Substitutions at the interface between a nanobody and the toxin CcdB

An isoleucine on a helix of the target, toxin CcdB from Caulobacteraceae, stood out in the starting complex, where nanobody side chains from the framework and every CDR loop gathered around it. Binding was never measured; all structures and outcomes described here were computed predictions.

Target sequence: MGDASRTHRPVRHLWRRPPQLVIRQFDIIENPSPRSRQIAPYLVLVQSHLYDEGPTAVVAPLLDMPEPARVTRVSLSVQFDGKPYLLMLSELGSVERRTLGRSLGSLRDREDDIRRALDRLFTGF

Starting nanobody: QLQLVESGGGLVQAGGSMRLSCAASRNIINMVLGWHRQAPGKQRELVAKIFLDRTNYADSVKGRFTISRDNTKNTVYLQMNSLKVEDTAVYYCAALNLNTLKIYWGQGTQVTVSS

In silico complex, binder last:
């Protein structure tokens, strides 16, 4: 009846089963703070969820504001729900993971642009 | 803590103009600044917000209201033109820290538009 090989993989089993709240890097999530939500309606998860067992997650705000005439190298104009938003990668913050809800969408298709902007933020190029 | 103090409210005739001011107790350059309003029996709603040189307005006030800031005075303004009776509300200044998502509010100033 039993399969001994299945019962003797405790370490790999633990690492292959991330938390049941499945939000992934670059997912768009509603700002969990109701009072600030009118100003910053969404957040984008920039931290990898696969390796984060801590109580917080690193996010960037997604603002419903027009693209600036002087585009900064650390902000990104993106589309969400058919509408333009400004992703403020220079304004990274930390939120409690337990307050994060479900994924509303993803900016994974903009991963290279986001990674380049973060690289510019940290290296200055 | 950041303190915000509104001024400039009062009574104005429909079609008139009014300018609200909000003085901050410390530097607000890296914050999203905004004006919200709450009419009797209604929820507080965003009127306008400004971050750096970027602005966004509620549809109901576009073309009539202008938000601006003076960083040397740590002050944000709301110029309200072509005022309507439905603009009657308590107006609140707000400042949002984008890193912490903490929001700071003023105590509010009454704007009453009479026909």
């Amino acid at each position: 009846m039993g399969d001994a090989s299945r019962t003797h993989r405790p370490v790999r089993h633990l690492w292959r089963r991330p938390p049941q709240l499945v939000i992934r890097q670059f997912d768009i999530i509603e700002n969990p703070s109701p009072r600030s939500r009118q100003i910053a309606p969404y957040l984008v998860l920039v931290q990898s969820h696969l390796y984060d067992e801590g109580p917080t997650a690193v996010v960037a705000p997604l603002l419903d504001m027009p693209e600036p005439a002087r585009v900064t190298r650390v902000s990104l104009s993106v589309q969400f729900d058919g509408k333009p938003y400004l992703l403020m990668l220079s304004e990274l913050g930390s939120v409690e993971r337990r307050t994060l809800g479900r994924s509303l969408g993803s900016l994974r298709d903009r991963e290279d642009d986001i990674r380049r902007a973060l690289d510019r933020l940290f290296t200055g190029f | 803590q950041l303190q915000l103090v509104e001024s400039g409210g009062g009574l104005v005739q429909a079609g008139g103009s009014m300018r609200l001011s909000c003085a901050a107790s410390r530097n607000i350059i890296n914050m999203v600044l905004g004006w919200h309003r709450q009419a009797p029996g209604k929820q507080r709603e965003l009127v306008a917000k400004i971050f750096l040189d970027r602005t966004n307005y509620a549809d109901s006030v576009k073309g009539r209201f202008t938000i601006s800031r003076d960083n040397t005075k740590n002050t944000v303004y709301l110029q309200m033109n072509s005022l309507k009776v439905e603009d009657t509300a308590v107006y609140y200044c707000a400042a949002l820290n984008l890193n912490t998502l903490k929001i700071y509010w003023g105590q509010g100033t009454q704007v009453t538009v009479s026909s």

That isoleucine, target I39, met binder V32, H36, K49 and L96. CDR2 lay along target D64 to P68 and M88, while CDR3 reached target R35, L43, P61 and L63. Each round made substitutions in the parent, the best nanobody so far.

Round 1, N to H at position 56 and N to M at position 99, greatly underperformed the parent in silico. The asparagines had hydrogen-bonded to the target backbone at D64 and L92, respectively. The variant could not be placed reliably, leaving its contacts unknown.

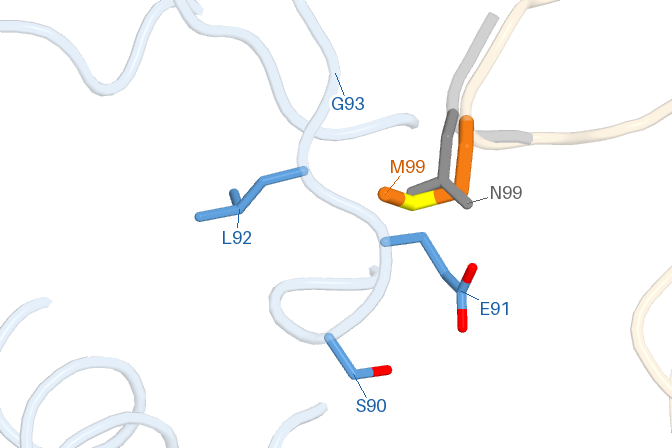
N to M at position 99 near target E91 and L92, with the old side chain gray, the new one orange and target residues blue. In every panel, a dashed line is a polar contact in that particular model; the text follows the consensus of the predictions, so the two can differ.

In round 2, R to H at position 54 and L to N at position 96 were expected to give a much weaker binder. Binder R54 had rested on target P66 and P68, and L96 on target S36 and I39. No dependable pose emerged, but a polar amide may have suited I39 poorly.

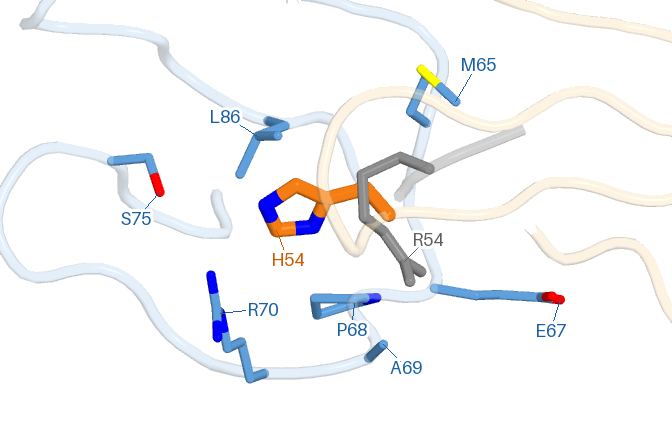
R to H at position 54 beside target E67 and P68.

Round 3 combined R to H at position 54, N to L at position 56 and L to F at position 98, and underperformed badly in silico. Its placement was uncertain, although leucine could not have reproduced an asparagine side-chain hydrogen bond to target D64.

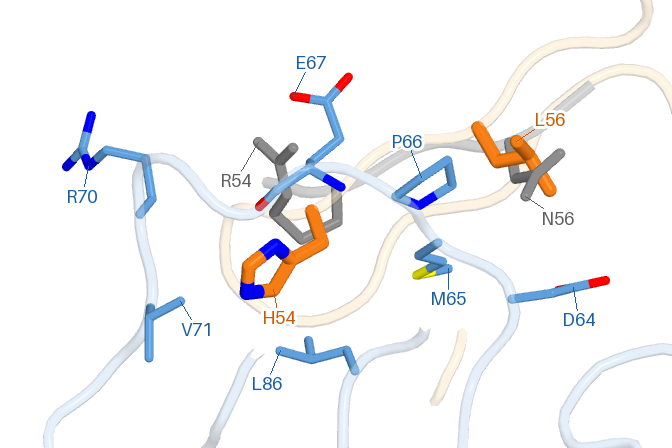
R to H at position 54 and N to L at position 56 near target D64 and P66.

With F to L at position 51 and L to P at position 96, round 4 was expected to yield a far weaker binder. Binder F51 had covered target M65 and M88. Proline may have distorted CDR3 beside target I39, though no reliable structure supported this.

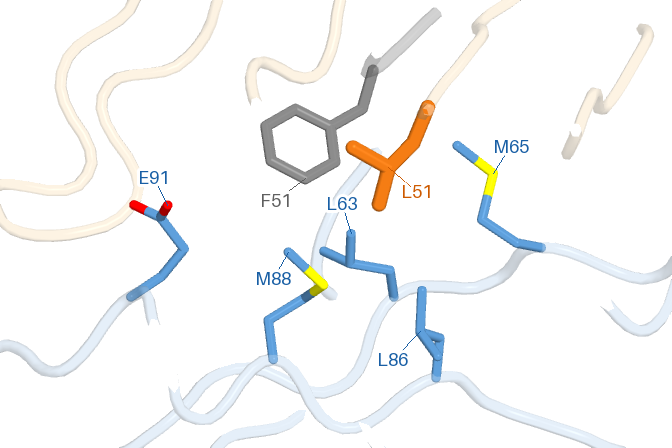
F to L at position 51 beside target M65 and M88.

Round 5, N to D at position 56 and L to I at position 98, underperformed by a wide margin in silico. The pose was unresolved. Aspartate might have repelled target D64, or isoleucine disturbed the leucine's fit against target P61, L63 and E91.

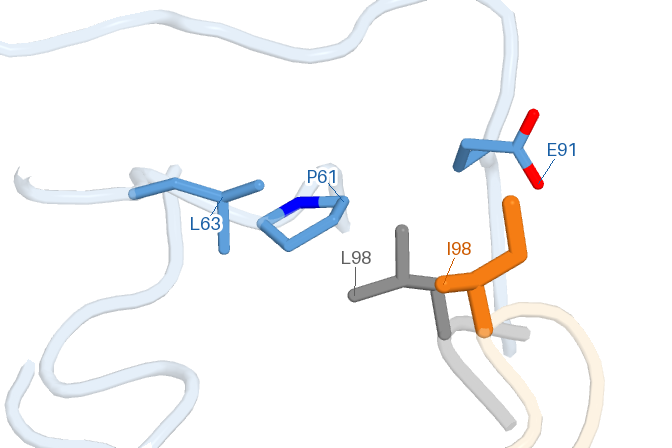
L to I at position 98, overlaid on the parent's pose, with target P61, L63 and E91.

Round 6 introduced K to M at position 49, F to Y at position 51 and N to R at position 56, and was expected to produce a weaker binder. Binder M49 still touched target I39 and M65 but lacked lysine's salt bridge to D64 and hydrogen bond to the I39 backbone. Binder R56 paired with D64 instead, while approaching the like-charged target K83. Binder Y51 shifted from target M65 to L63, and H36 lost hold of target Q38 and I39.

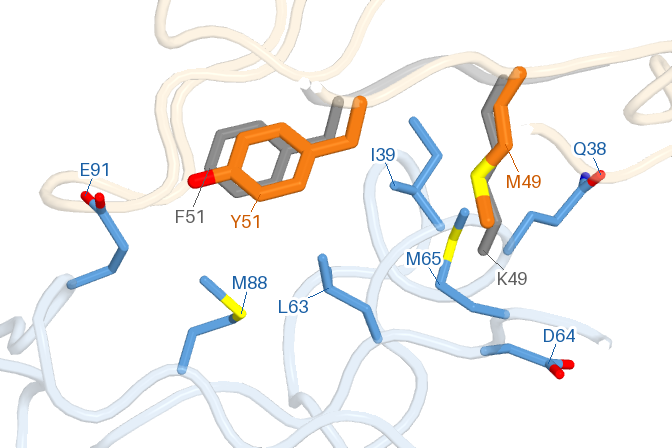
F to Y at position 51 and K to M at position 49 near target I39, D64 and M88.

In round 7, R to A at position 54, N to L at position 56 and L to I at position 98 underperformed in silico. Binder R54 and N56, both hydrogen-bonding partners of the target backbone, were gone, and no trustworthy pose showed what replaced those bonds.

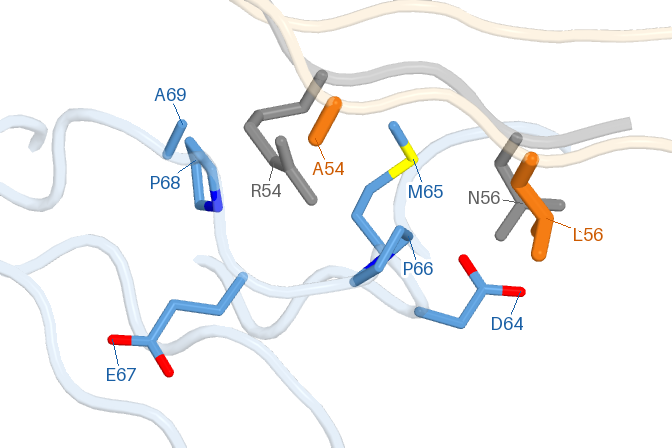
R to A at position 54 and N to L at position 56 near target D64 and E67.

Round 8, F to L at position 51 and N to D at position 97, roughly matched the parent in silico and was not kept. Leucine preserved the packing on target M65 and M88, suggesting that the ring was dispensable. Position 97 made no lasting contact in either form.

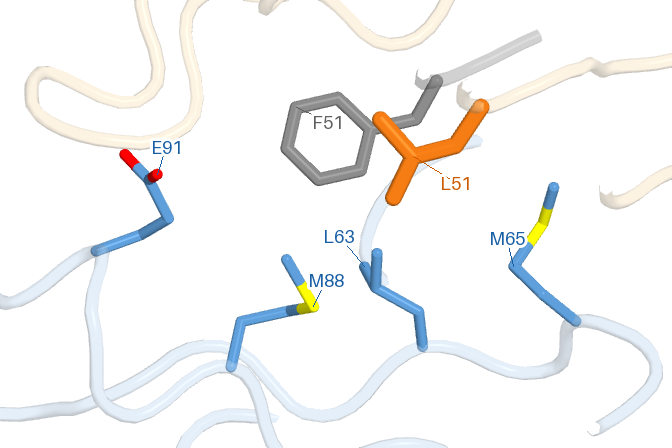
F to L at position 51 among target L63, M65 and M88.

For round 9, R to I at position 54 and L to Q at position 96 were expected to make a much weaker binder. The complex was poorly defined. As in round 2, a polar residue replaced the leucine beside target I39, but its effect was not isolated.

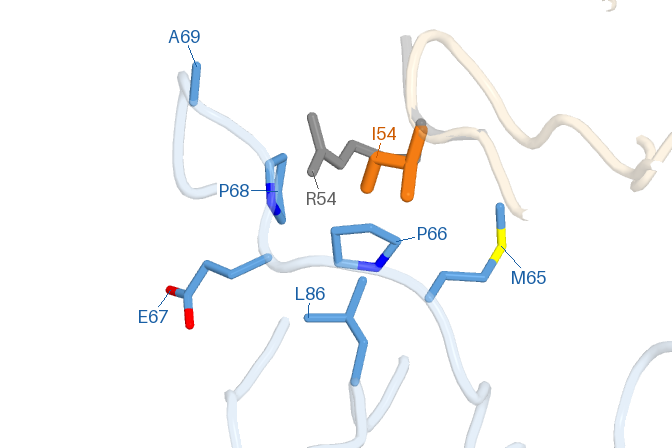
R to I at position 54, overlaid on the parent's pose, near target P66 and P68.

Round 10 paired N to Y at position 56 with L to K at position 101 and underperformed severely in silico. Binder L101 had leaned on target L43, a nonpolar neighbor unlikely to welcome a charge, though the new contacts could not be established.

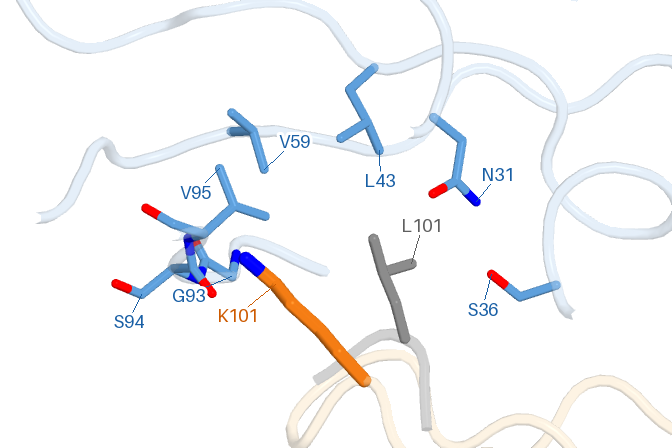
L to K at position 101, overlaid on the parent's pose, near target L43.

In round 11, F to L at position 51, L to Y at position 52 and R to L at position 54 outperformed the parent in silico. Binder L54 gave up arginine's hydrogen bond to target E67 and settled against M65 and P68, a nonpolar patch that plausibly suited leucine. Binder L51 retained target M88, while Y52 only grazed target E91. All three were carried forward, their separate contributions unknown.

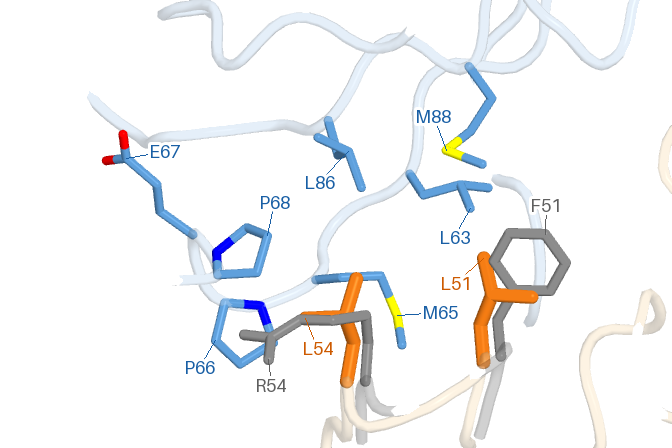
R to L at position 54 and F to L at position 51 near target M65, P68 and M88.

Round 12, N to Q at position 97 and T to S at position 100, was expected to give a stronger binder and became the parent. Neither position touched the target steadily before or after, so direct contacts did not explain the gain. Elsewhere, binder R44 no longer lay near the like-charged target R35, and binder N99 lost its hydrogen bond to target L92.

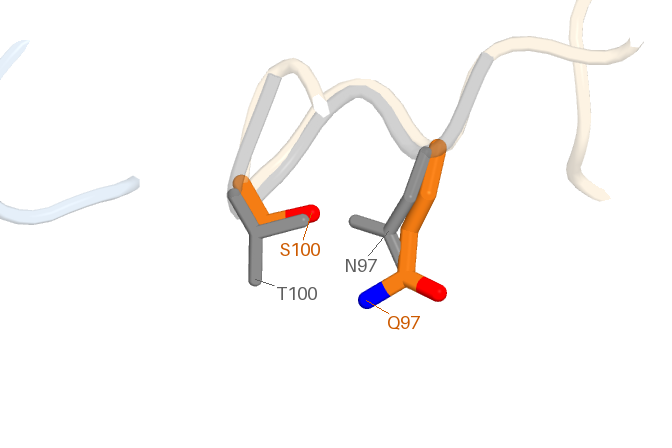
N to Q at position 97 and T to S at position 100, with no target residue near enough to draw.

Round 13 brought D to R at position 53, L to F at position 54 and T to N at position 55, and underperformed in silico. The parent's D53 had formed a salt bridge with target R70, so arginine probably turned attraction into repulsion. Binder F54 added contact with target P68 and L86, while position 55 stayed peripheral.

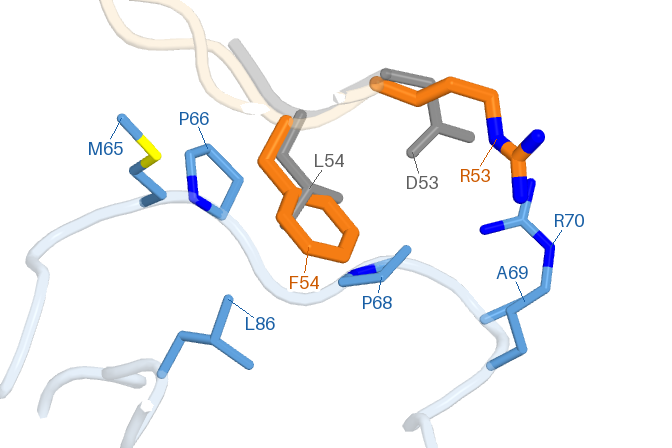
L to F at position 54 and D to R at position 53 near target R70 and L86.

In round 14, L to F at position 51 and L to I at position 54 were expected to yield a weaker binder. The ring added target L63 and M65 to its contacts, and isoleucine added P68, but binder L98 left target M88. Broader contact did not evidently mean a better fit.

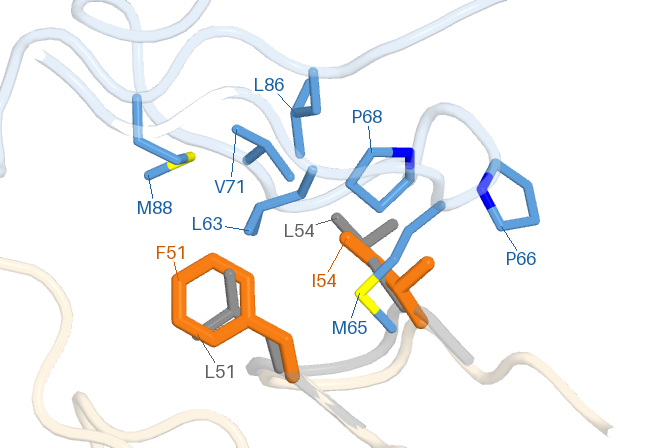
L to I at position 54 and L to F at position 51 near target M65 and M88.

Round 15, L to I at position 51, L to Y at position 96 and L to V at position 101, greatly underperformed in silico. No credible pose was found. Tyrosine may have crowded target S36 and I39, or valine fallen short of target L43.

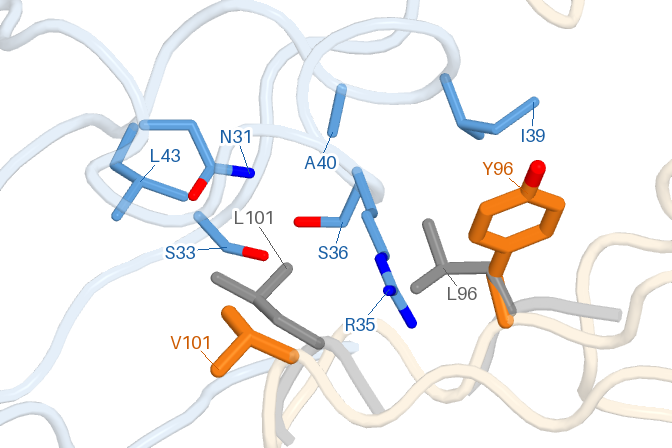
L to Y at position 96 and L to V at position 101 near target I39 and L43.

With D to T at position 53 and T to N at position 55, round 16 was about level in silico, and the parent stayed. The salt bridge to target R70 vanished at no apparent cost, suggesting that it was optional.

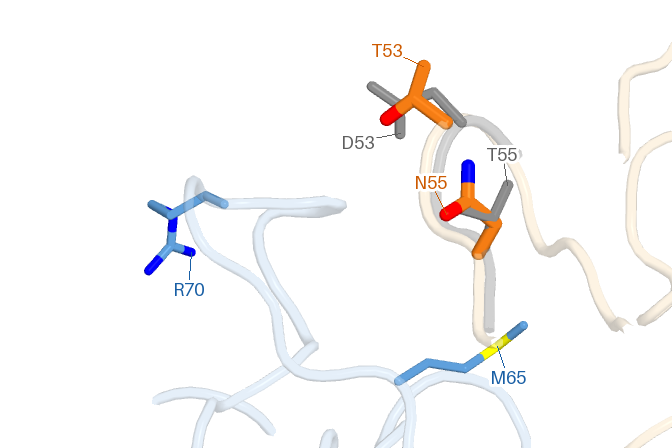
T to N at position 55 and D to T at position 53 near target M65 and R70.

Round 17, L to I at position 51 and I to D at position 103, was expected to give a comparable binder and was not adopted. Binder D103 gained a salt bridge with target R35, but I51 merely brushed target M65 and M88, and binder K49, L98 and N99 lost some packing. These effects may have cancelled.

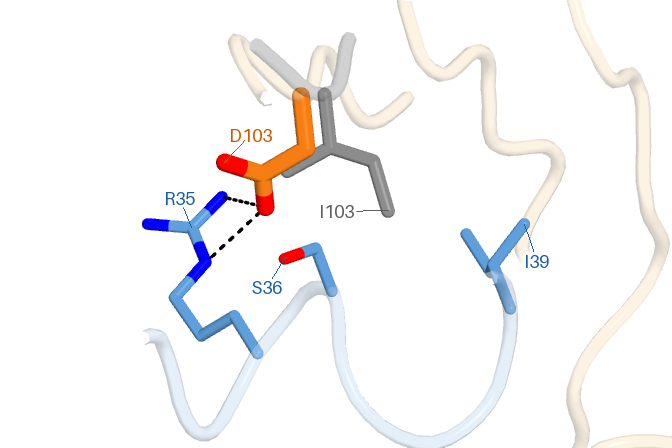
I to D at position 103 beside target R35.

Round 18 restored starting residues through L to F at position 51, L to R at position 54 and S to T at position 100, and underperformed in silico. Binder F51 and R54 both reached target L86, while binder L98 parted from target M88. Position 100 still had no steady contact.

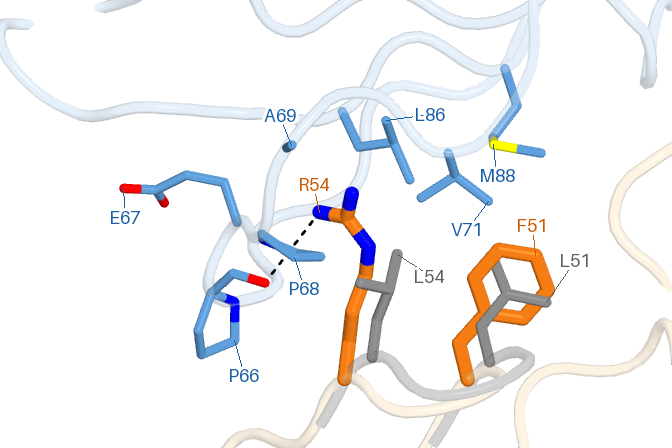
L to R at position 54 and L to F at position 51 near target P68, L86 and M88.

In round 19, L to F at position 51 and L to R at position 54 were expected to make a weaker binder, even with S100 retained. Arginine hydrogen-bonded to the target R70 backbone, but binder L98 again lost target M88. That loss had also occurred in the neutral round 17, so it was at most a partial explanation.

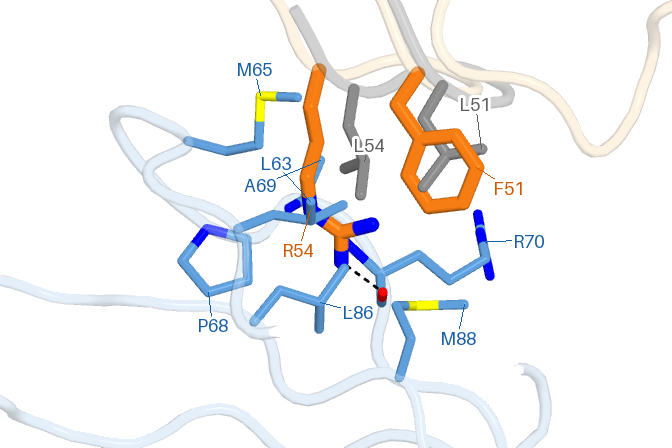
L to R at position 54 and L to F at position 51 near target M65, R70 and M88.

The best design came from round 12 and carried L51, Y52, L54, Q97 and S100. It was expected to be a much stronger binder than the starting nanobody, with an interface predicted at moderate confidence.

Final nanobody: QLQLVESGGGLVQAGGSMRLSCAASRNIINMVLGWHRQAPGKQRELVAKILYDLTNYADSVKGRFTISRDNTKNTVYLQMNSLKVEDTAVYYCAALQLNSLKIYWGQGTQVTVSS

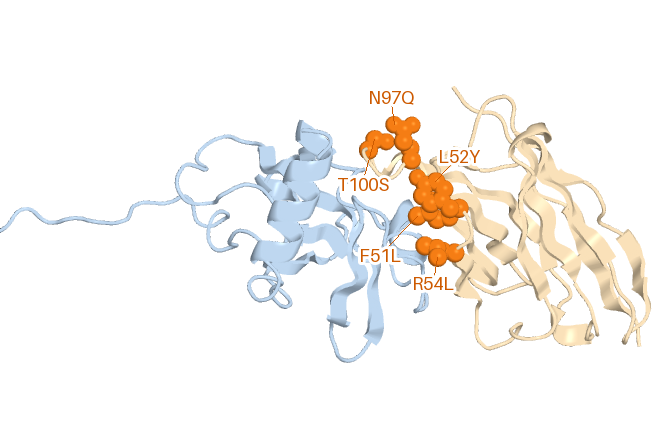
The whole final complex, with the target pale blue, the binder pale orange and side chains that differ from the start as orange spheres.

Overall, the predictions favored a binder that enclosed target I39 with V32, H36 and L96, hydrogen-bonded to target Q38 through H36 and L46, and engaged target D64 through a positive K49 and a polar N56. They favored leucines at positions 51 and 54 together, against target M88 and M65, and kept those at 98 and 101 against target L63 and L43. Q97 and S100 helped as a pair for unclear reasons, while salt bridges to target R70 and R35 appeared optional. The predictions disfavored variants that replaced binder K49, N56, L96, L98 or L101, or set a positive charge opposite target R70, although each of these changes was tested only alongside others.